A minibinder for a PqqD family protein

The surface covered by this binder is a patch of β-strands and loops toward the N-terminus of a PqqD family protein from Bacillota, with hydrophobic side chains lying among charged and polar ones. The binder, 76 residues long, met it mainly with five strands of its own. All structures here were modelled, and every statement about binding rests on a calculation of the interface, with nothing measured.

Target sequence: MIKKKGTFVLRQLMEDFILIPCGKTAETVNQVLTLSETAAFIYERAESAKTAEQLVRLVSREYQVDEEDVREDVEEILETLKTAGILEETEEKA

Starting binder: GEDIEFEFEEEEDEDGEPVFFLRATKKGKGELIVIRVDENSPYLIFVLATKKEIAIEFVPVEEAPEAFKKYLKLLQ

Structure prediction before any mutation:
Amino acid sequence: MIKKKGTFVLRQLMEDFILIPCGKTAETVNQVLTLSETAAFIYERAESAKTAEQLVRLVSREYQVDEEDVREDVEEILETLKTAGILEETEEKA
Amino acid sequence: GEDIEFEFEEEEDEDGEPVFFLRATKKGKGELIVIRVDENSPYLIFVLATKKEIAIEFVPVEEAPEAFKKYLKLLQ
């Protein structure tokens, strides 16, 4: 299950997207993150999609590309966002 | 070139607190966005994006007038 960490707002700036820390997050995070269009698409949908596999399907449909052709890119984007500390992935427990 | 267009925007964060944005756009050149993340923040965030680069600076509120002059000049 994928969850968002911290409080950020997303804004488009020219052809790029930026994540701006706000709320309590702004007290400890002192940087703005830049995202590609595809990374921003994933970020906005990560929590509702819950899983990497569902995100692969969403990206595939949005960009009209086979799932197998985007899987590595989606997984790399998710790893980058997790390493940056703005997404986390936990195993679902009953 | 073209004139700089200004837009003011407001959005609520996930906790319902307002986030304010001032956007300055020079068509064909780039954009500057200035962000105030809450009314208690001692800083504004200046983000300048051009075709070559993105520059980001956290500027103390009391220094904002000089930062505006600097970044608007760079946008022109």
């Amino acid at each position: 299950m994928i969850k968002k960490k911290g409080t950020f707002v997303l804004r488009q700036l020219m052809e790029d997207f930026i994540l701006i820390p706000c709320g309590k997050t702004a007290e400890t995070v002192n940087q703005v993150l830049t995202l590609s269009e595809t990374a921003a698409f994933i970020y906005e949908r990560a929590e509702s999609a819950k899983t990497a596999e569902q995100l692969v399907r969403l990206v595939s449909r949005e960009y009209q590309v086979d799932e197998e052709d985007v899987r590595e890119d989606v997984e790399e984007i998710l790893e980058t966002l997790k390493t940056a500390g703005i997404l986390e992935e936990t195993e679902e427990k009953a | 070139g073209e004139d700089i267009e200004f837009e003011f925007e407001e959005e609520e964060d996930e906790d319902g607190e307002p986030v304010f944005f001032l956007r300055a756009t020079k068509k064909g050149k780039g954009e500057l966005i200035v962000i105030r993340v809450d009314e208690n923040s001692p800083y504004l965030i200046f983000v300048l994006a051009t075709k070559k680069e993105i520059a980001i600076e956290f500027v103390p509120v009391e220094e904002a007038p000089e930062a505006f002059k600097k970044y608007l000049k760079l946008l022109q």

In the starting model, the binder's first two strands lay against target Thr7, Val9, Arg11 and Cys22. The other three covered target Leu13, Met14, Ile18 and Ile20 and reached the loop around Val32. Each trial altered the working design, meaning the best one so far, and was compared with it.

The first trial, I56V, left computed binding about level. Valine rested against target Val32 as isoleucine had, so the extra methyl group on the binder's fifth strand seemed dispensable. Ile56 stayed for the time being.

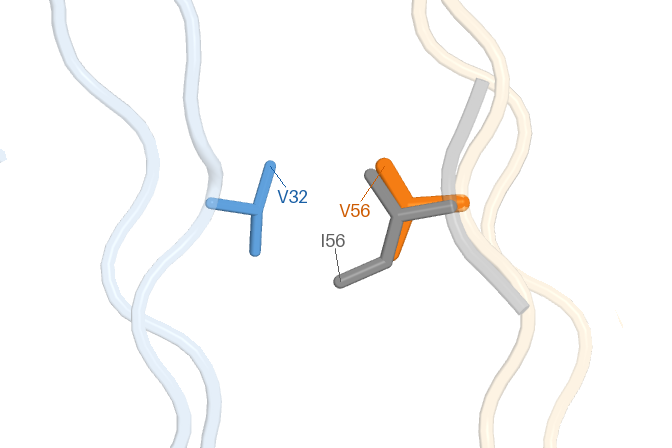
I56V beside target Val32, with the old side chain in gray, the new one in orange and target residues in blue. Here and below, any dashes link polar atoms that lie close in one sampled model; the text counts only contacts that most of the models share.

With F21K, computed binding fell sharply. Binder Phe21, on the second strand, had lain against target Val9 and Arg11, and the lysine variant could not be placed on the target with confidence. Losing a broad nonpolar ring while bringing a positive charge near arginine probably explained the drop.

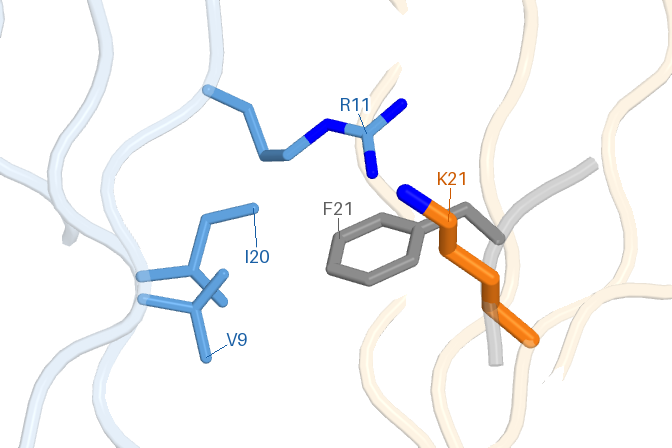
F21K with target Val9, Arg11 and Ile20.

I45V came out behind in the prediction. From the fourth strand, binder Ile45 had reached target Val32, which the shorter valine only grazed. The lost reach may have mattered in this arrangement.

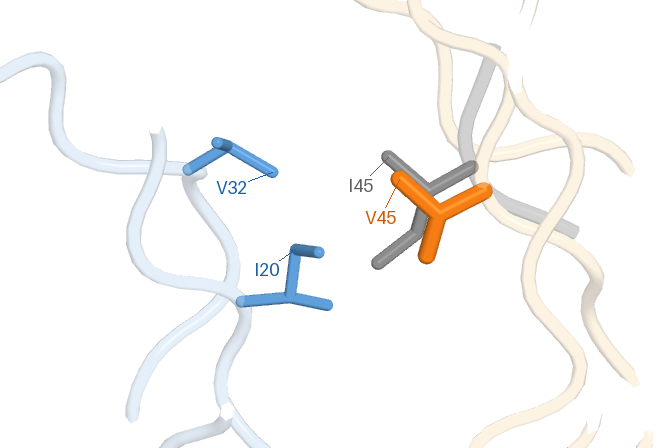
I45V with target Ile20 and Val32.

Computed binding went down with E9Q. Binder Glu9, on the first strand, had formed a salt bridge with target Arg11, whereas the glutamine variant gave no reliable bound model. The two side chains are nearly the same shape, which pointed to the charge as the useful feature.

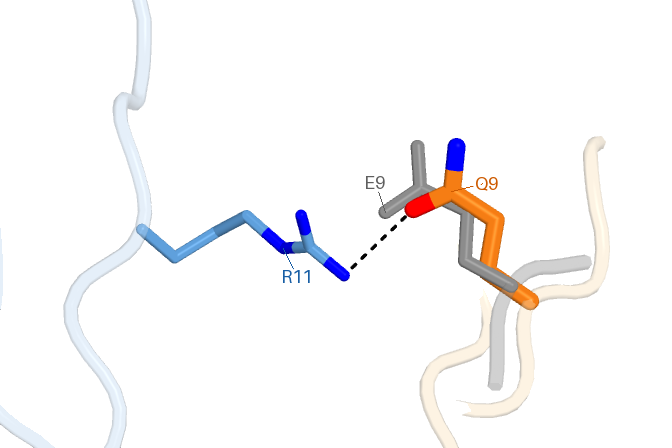
E9Q beside target Arg11.

R23H and A49E, made together, came out behind in the prediction. On the second strand, binder Arg23 had hydrogen-bonded to the backbone of target Gln12, despite sitting near the like charge of Arg11. Histidine lost that bond and only brushed Arg11. On the fourth strand, Glu49 kept alanine's contacts with target Leu13 and Met14 but brought its negative charge up against Asp16, and binder Glu31 stopped packing on Met14. Either substitution could have been responsible.

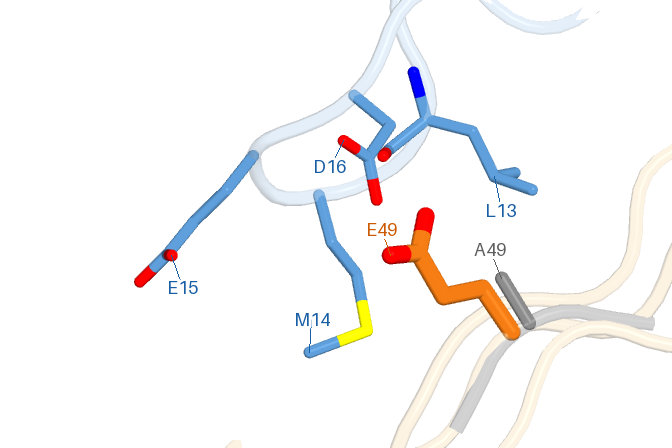
A49E with target Leu13, Met14, Glu15 and Asp16.

E14P came out ahead in the prediction and entered the working design. In the loop after the binder's first strand, proline leaned on target Thr7 as glutamate had, and neighbouring binder Asp15 gained a hydrogen bond to that threonine. Proline restricts the backbone, and may have held the loop in a shape suited to this bond.

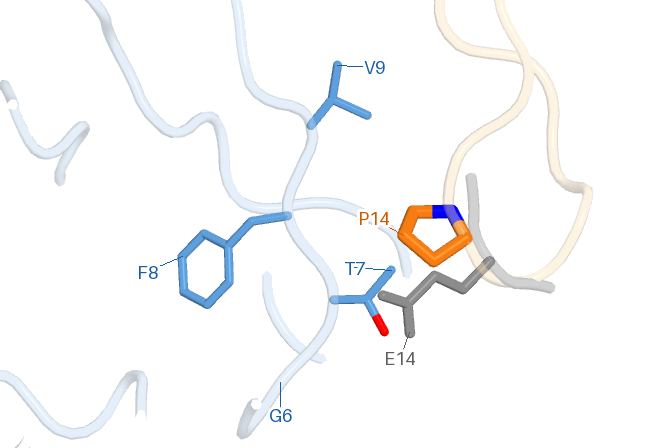
E14P with target Gly6, Thr7, Phe8 and Val9.

I33V made little difference to computed binding and was not kept. Both side chains, projecting from the binder's third strand, met target Leu13, so either branched hydrophobic residue apparently served.

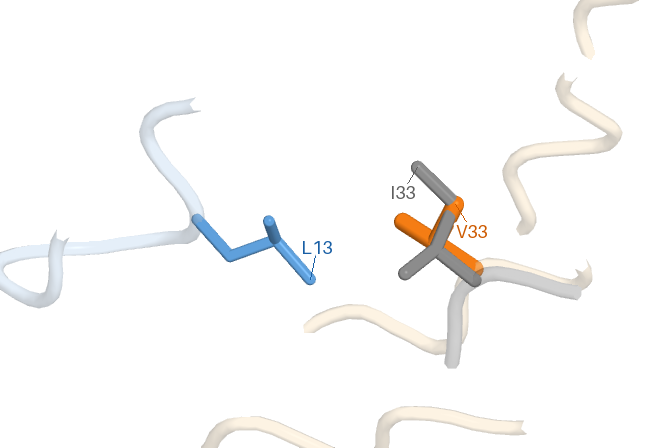
I33V beside target Leu13.

The prediction put I54Y behind the working design. Binder Ile54, on the fifth strand, had been touching target Thr34, whereas tyrosine lay against Leu13 and Met14 and hydrogen-bonded to Asp16. Meanwhile, binder Glu31 lost its bond to the Met14 backbone, Ile33 came off Leu13 and Ile45 came off Val32. The large ring seemed to win its contacts by disturbing those of other residues.

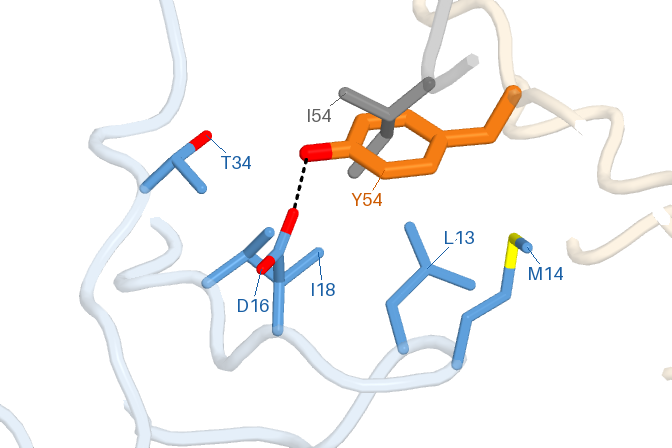
I54Y with target Leu13, Met14, Asp16, Ile18 and Thr34.

After E62S, computed binding was essentially unchanged. This position in the binder's helix had no lasting contact with the target as either residue, and the glutamate was retained.

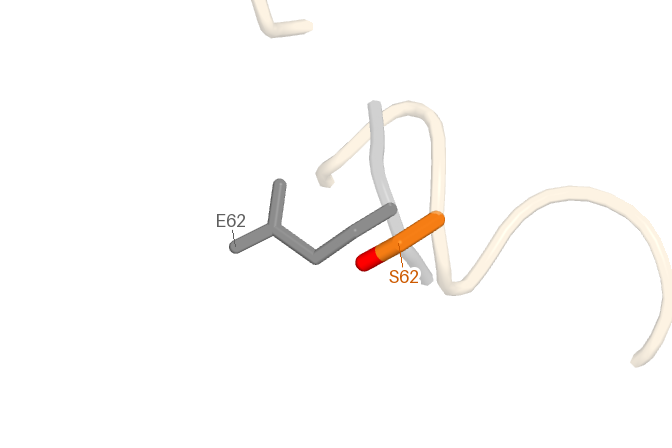
E62S, with no target residue near enough to be drawn.

The pair D13E and I45M came out far behind in the prediction. Binder Asp13, on the first strand, had fitted against target Thr7 and Cys22, and Ile45 against Val32. With both replaced, the placement of the binder became uncertain. Longer, more flexible side chains may have fitted poorly, but the two effects could not be separated.

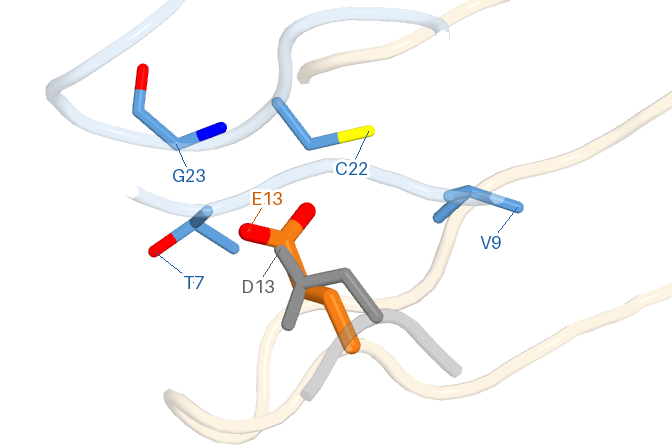
D13E with target Thr7, Val9, Cys22 and Gly23.

E31N sent computed binding steeply down. From the third strand, binder Glu31 had lain along target Leu13 and Met14 and hydrogen-bonded to the Met14 backbone. Asparagine, shorter and uncharged, kept only a glancing contact with Met14. Glutamate's length probably allowed it to pack and reach the backbone at once.

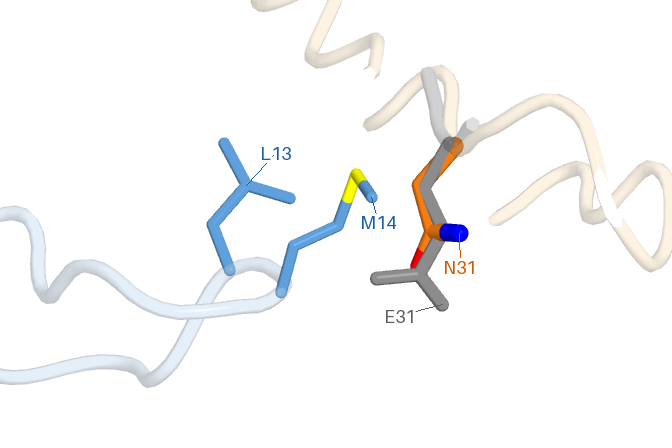
E31N with target Leu13 and Met14.

Computed binding dropped with F58M. The ring of binder Phe58, on the fifth strand, had covered target Asn30, Gln31 and Val32, while methionine merely skimmed Asn30 and Gln31. A flat, rigid side chain appeared to suit this loop better than a flexible one.

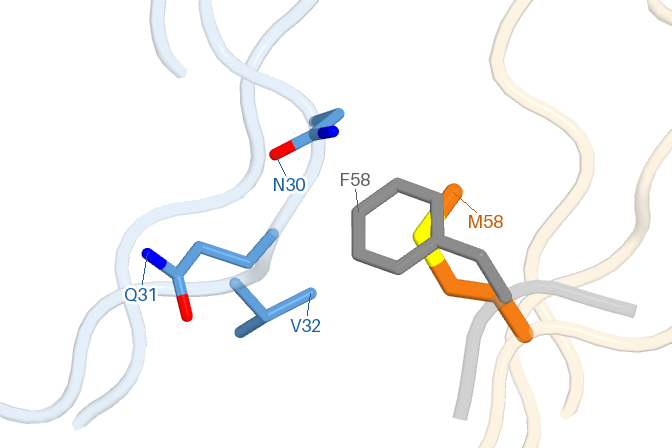
F58M with target Asn30, Gln31 and Val32.

V47I came out behind in the prediction. Binder Val47, on the fourth strand, had nestled against target Leu13 and Ile18. Isoleucine kept both and added Val32, but binder Ile54 lost touch with target Thr34. The added bulk may have strained an already snug fit.

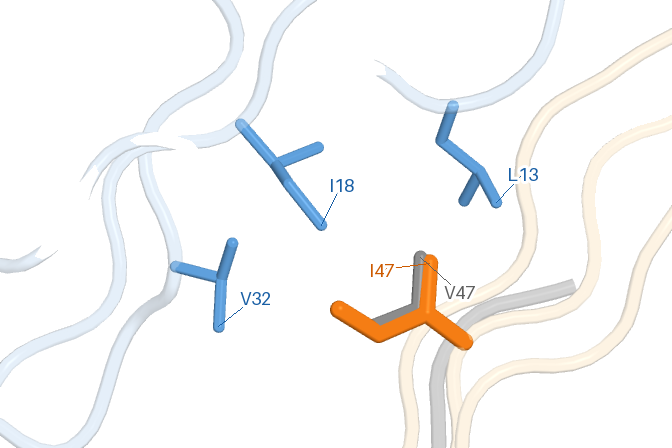
V47I with target Leu13, Ile18 and Val32.

With I56A, computed binding went up, and the alanine joined Pro14 in the working design. Unlike isoleucine, it scarcely reached target Val32. Binder Ile45 and Phe58 also came away from Val32, and Ile54 from Thr34. These losses did not explain the gain. Perhaps alanine made room for the sheet to settle differently, where the earlier valine had still been too bulky.

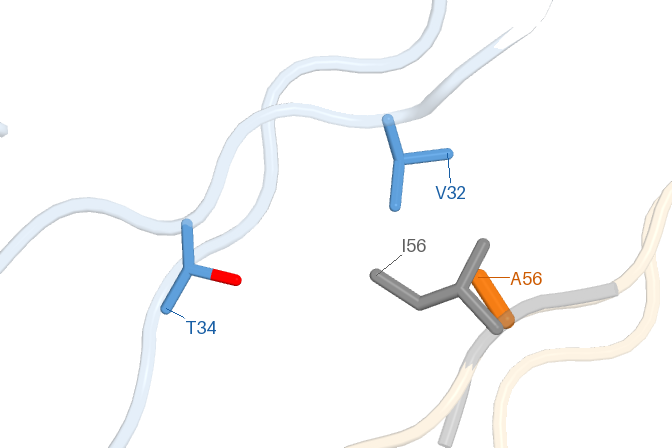
I56A with target Val32 and Thr34.

Tried again with Ala56 in place, V47I brought computed binding down. This time isoleucine kept target Leu13 but traded Ile18 for Ile20. Binder Ile54 picked up Ile18 and Phe58 regained Val32, while Phe21 lost a contact it had been making with Ile20. In both backgrounds the extra methyl group rearranged nearby packing, suggesting that valine was the better size.

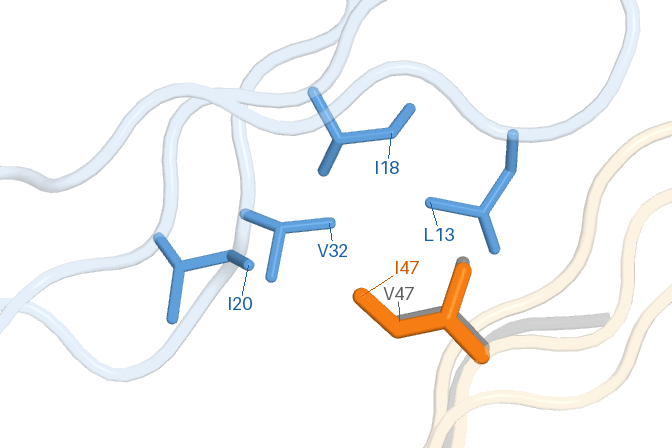
V47I with target Leu13, Ile18, Ile20 and Val32.

I35V and I54V together came out ahead in the prediction, and both were carried forward. On the third strand, binder Val35 preserved isoleucine's contact with target Ile20. Val54 remained against target Asp16, where Ile54 had by then been resting, and added Ile18. Binder Glu11 and Phe21 gained packing on target Val9 and Ala56 settled onto Val32, although Phe21 left Ile20. Smaller side chains may have let the surfaces sit closer, but neither substitution was tested alone.

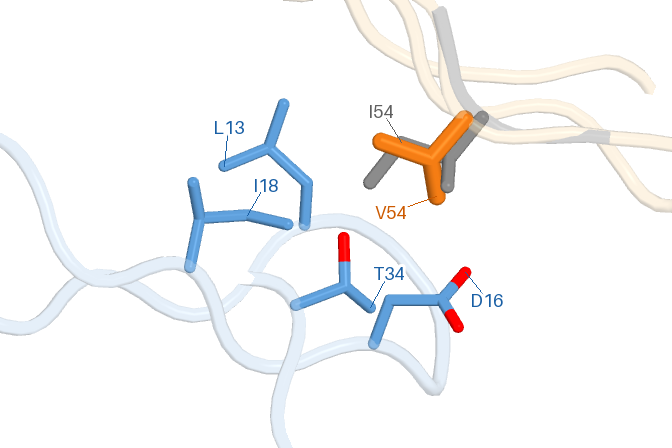
I54V with target Leu13, Asp16, Ile18 and Thr34.

D3K left computed binding much where it had been and was set aside. The position lay in a loop at the binder's N-terminus, where neither aspartate nor lysine consistently reached the target.

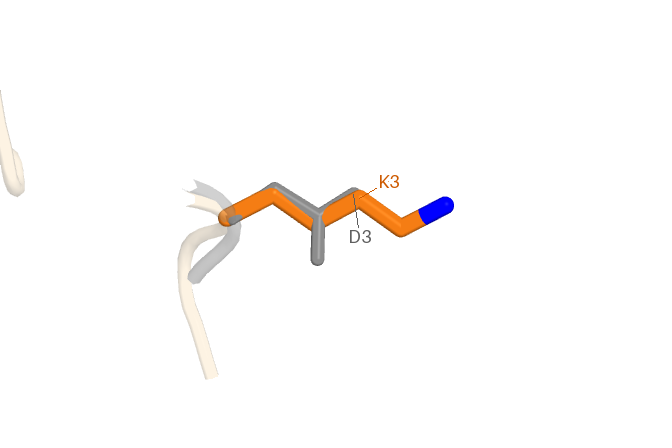
D3K, with no target residue near enough to be drawn.

The best design overall carried E14P, I35V, I54V and I56A. It came out far ahead of the start in the prediction, with a confidently modelled interface.

Final binder: GEDIEFEFEEEEDPDGEPVFFLRATKKGKGELIVVRVDENSPYLIFVLATKKEVAAEFVPVEEAPEAFKKYLKLLQ

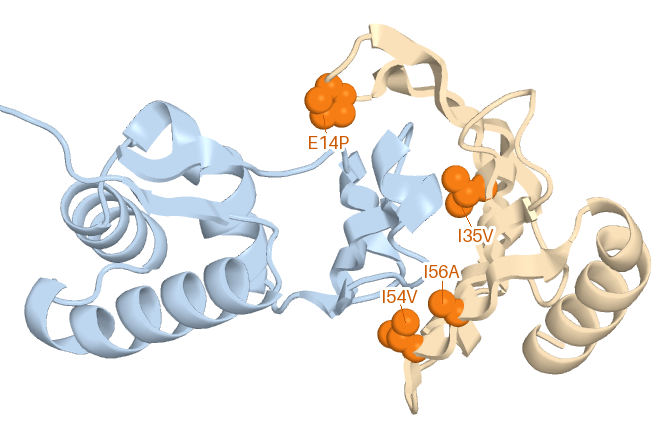
The whole final complex, with the target in pale blue, the binder in pale orange and the side chains that differ from the start as orange spheres.

For this target, the predictions favored compact hydrophobic side chains across the middle of the binder's sheet. Valine or isoleucine at 33 and valine at 47 met target Leu13, valines at 35 and 54, supported only as a pair, met Ile20 and Ile18, and alanine at 56 faced Val32. On the flanks they favored Phe21 over target Val9 and Arg11, and Phe58 against the Asn30 and Gln31 loop. Binder Ile45 was preferred to valine, though that comparison preceded the loss of its Val32 contact.

Among polar contacts, the predictions favored a negative charge at binder position 9, joining Glu11 at target Arg11, and a glutamate at 31 reaching the Met14 backbone. Proline at 14 was favored alongside the bond from binder Asp15 to target Thr7. They argued against lysine at 21, methionine at 58, neutral amides at 9 and 31, and added bulk at 47 or 54, even when that bulk made new contacts.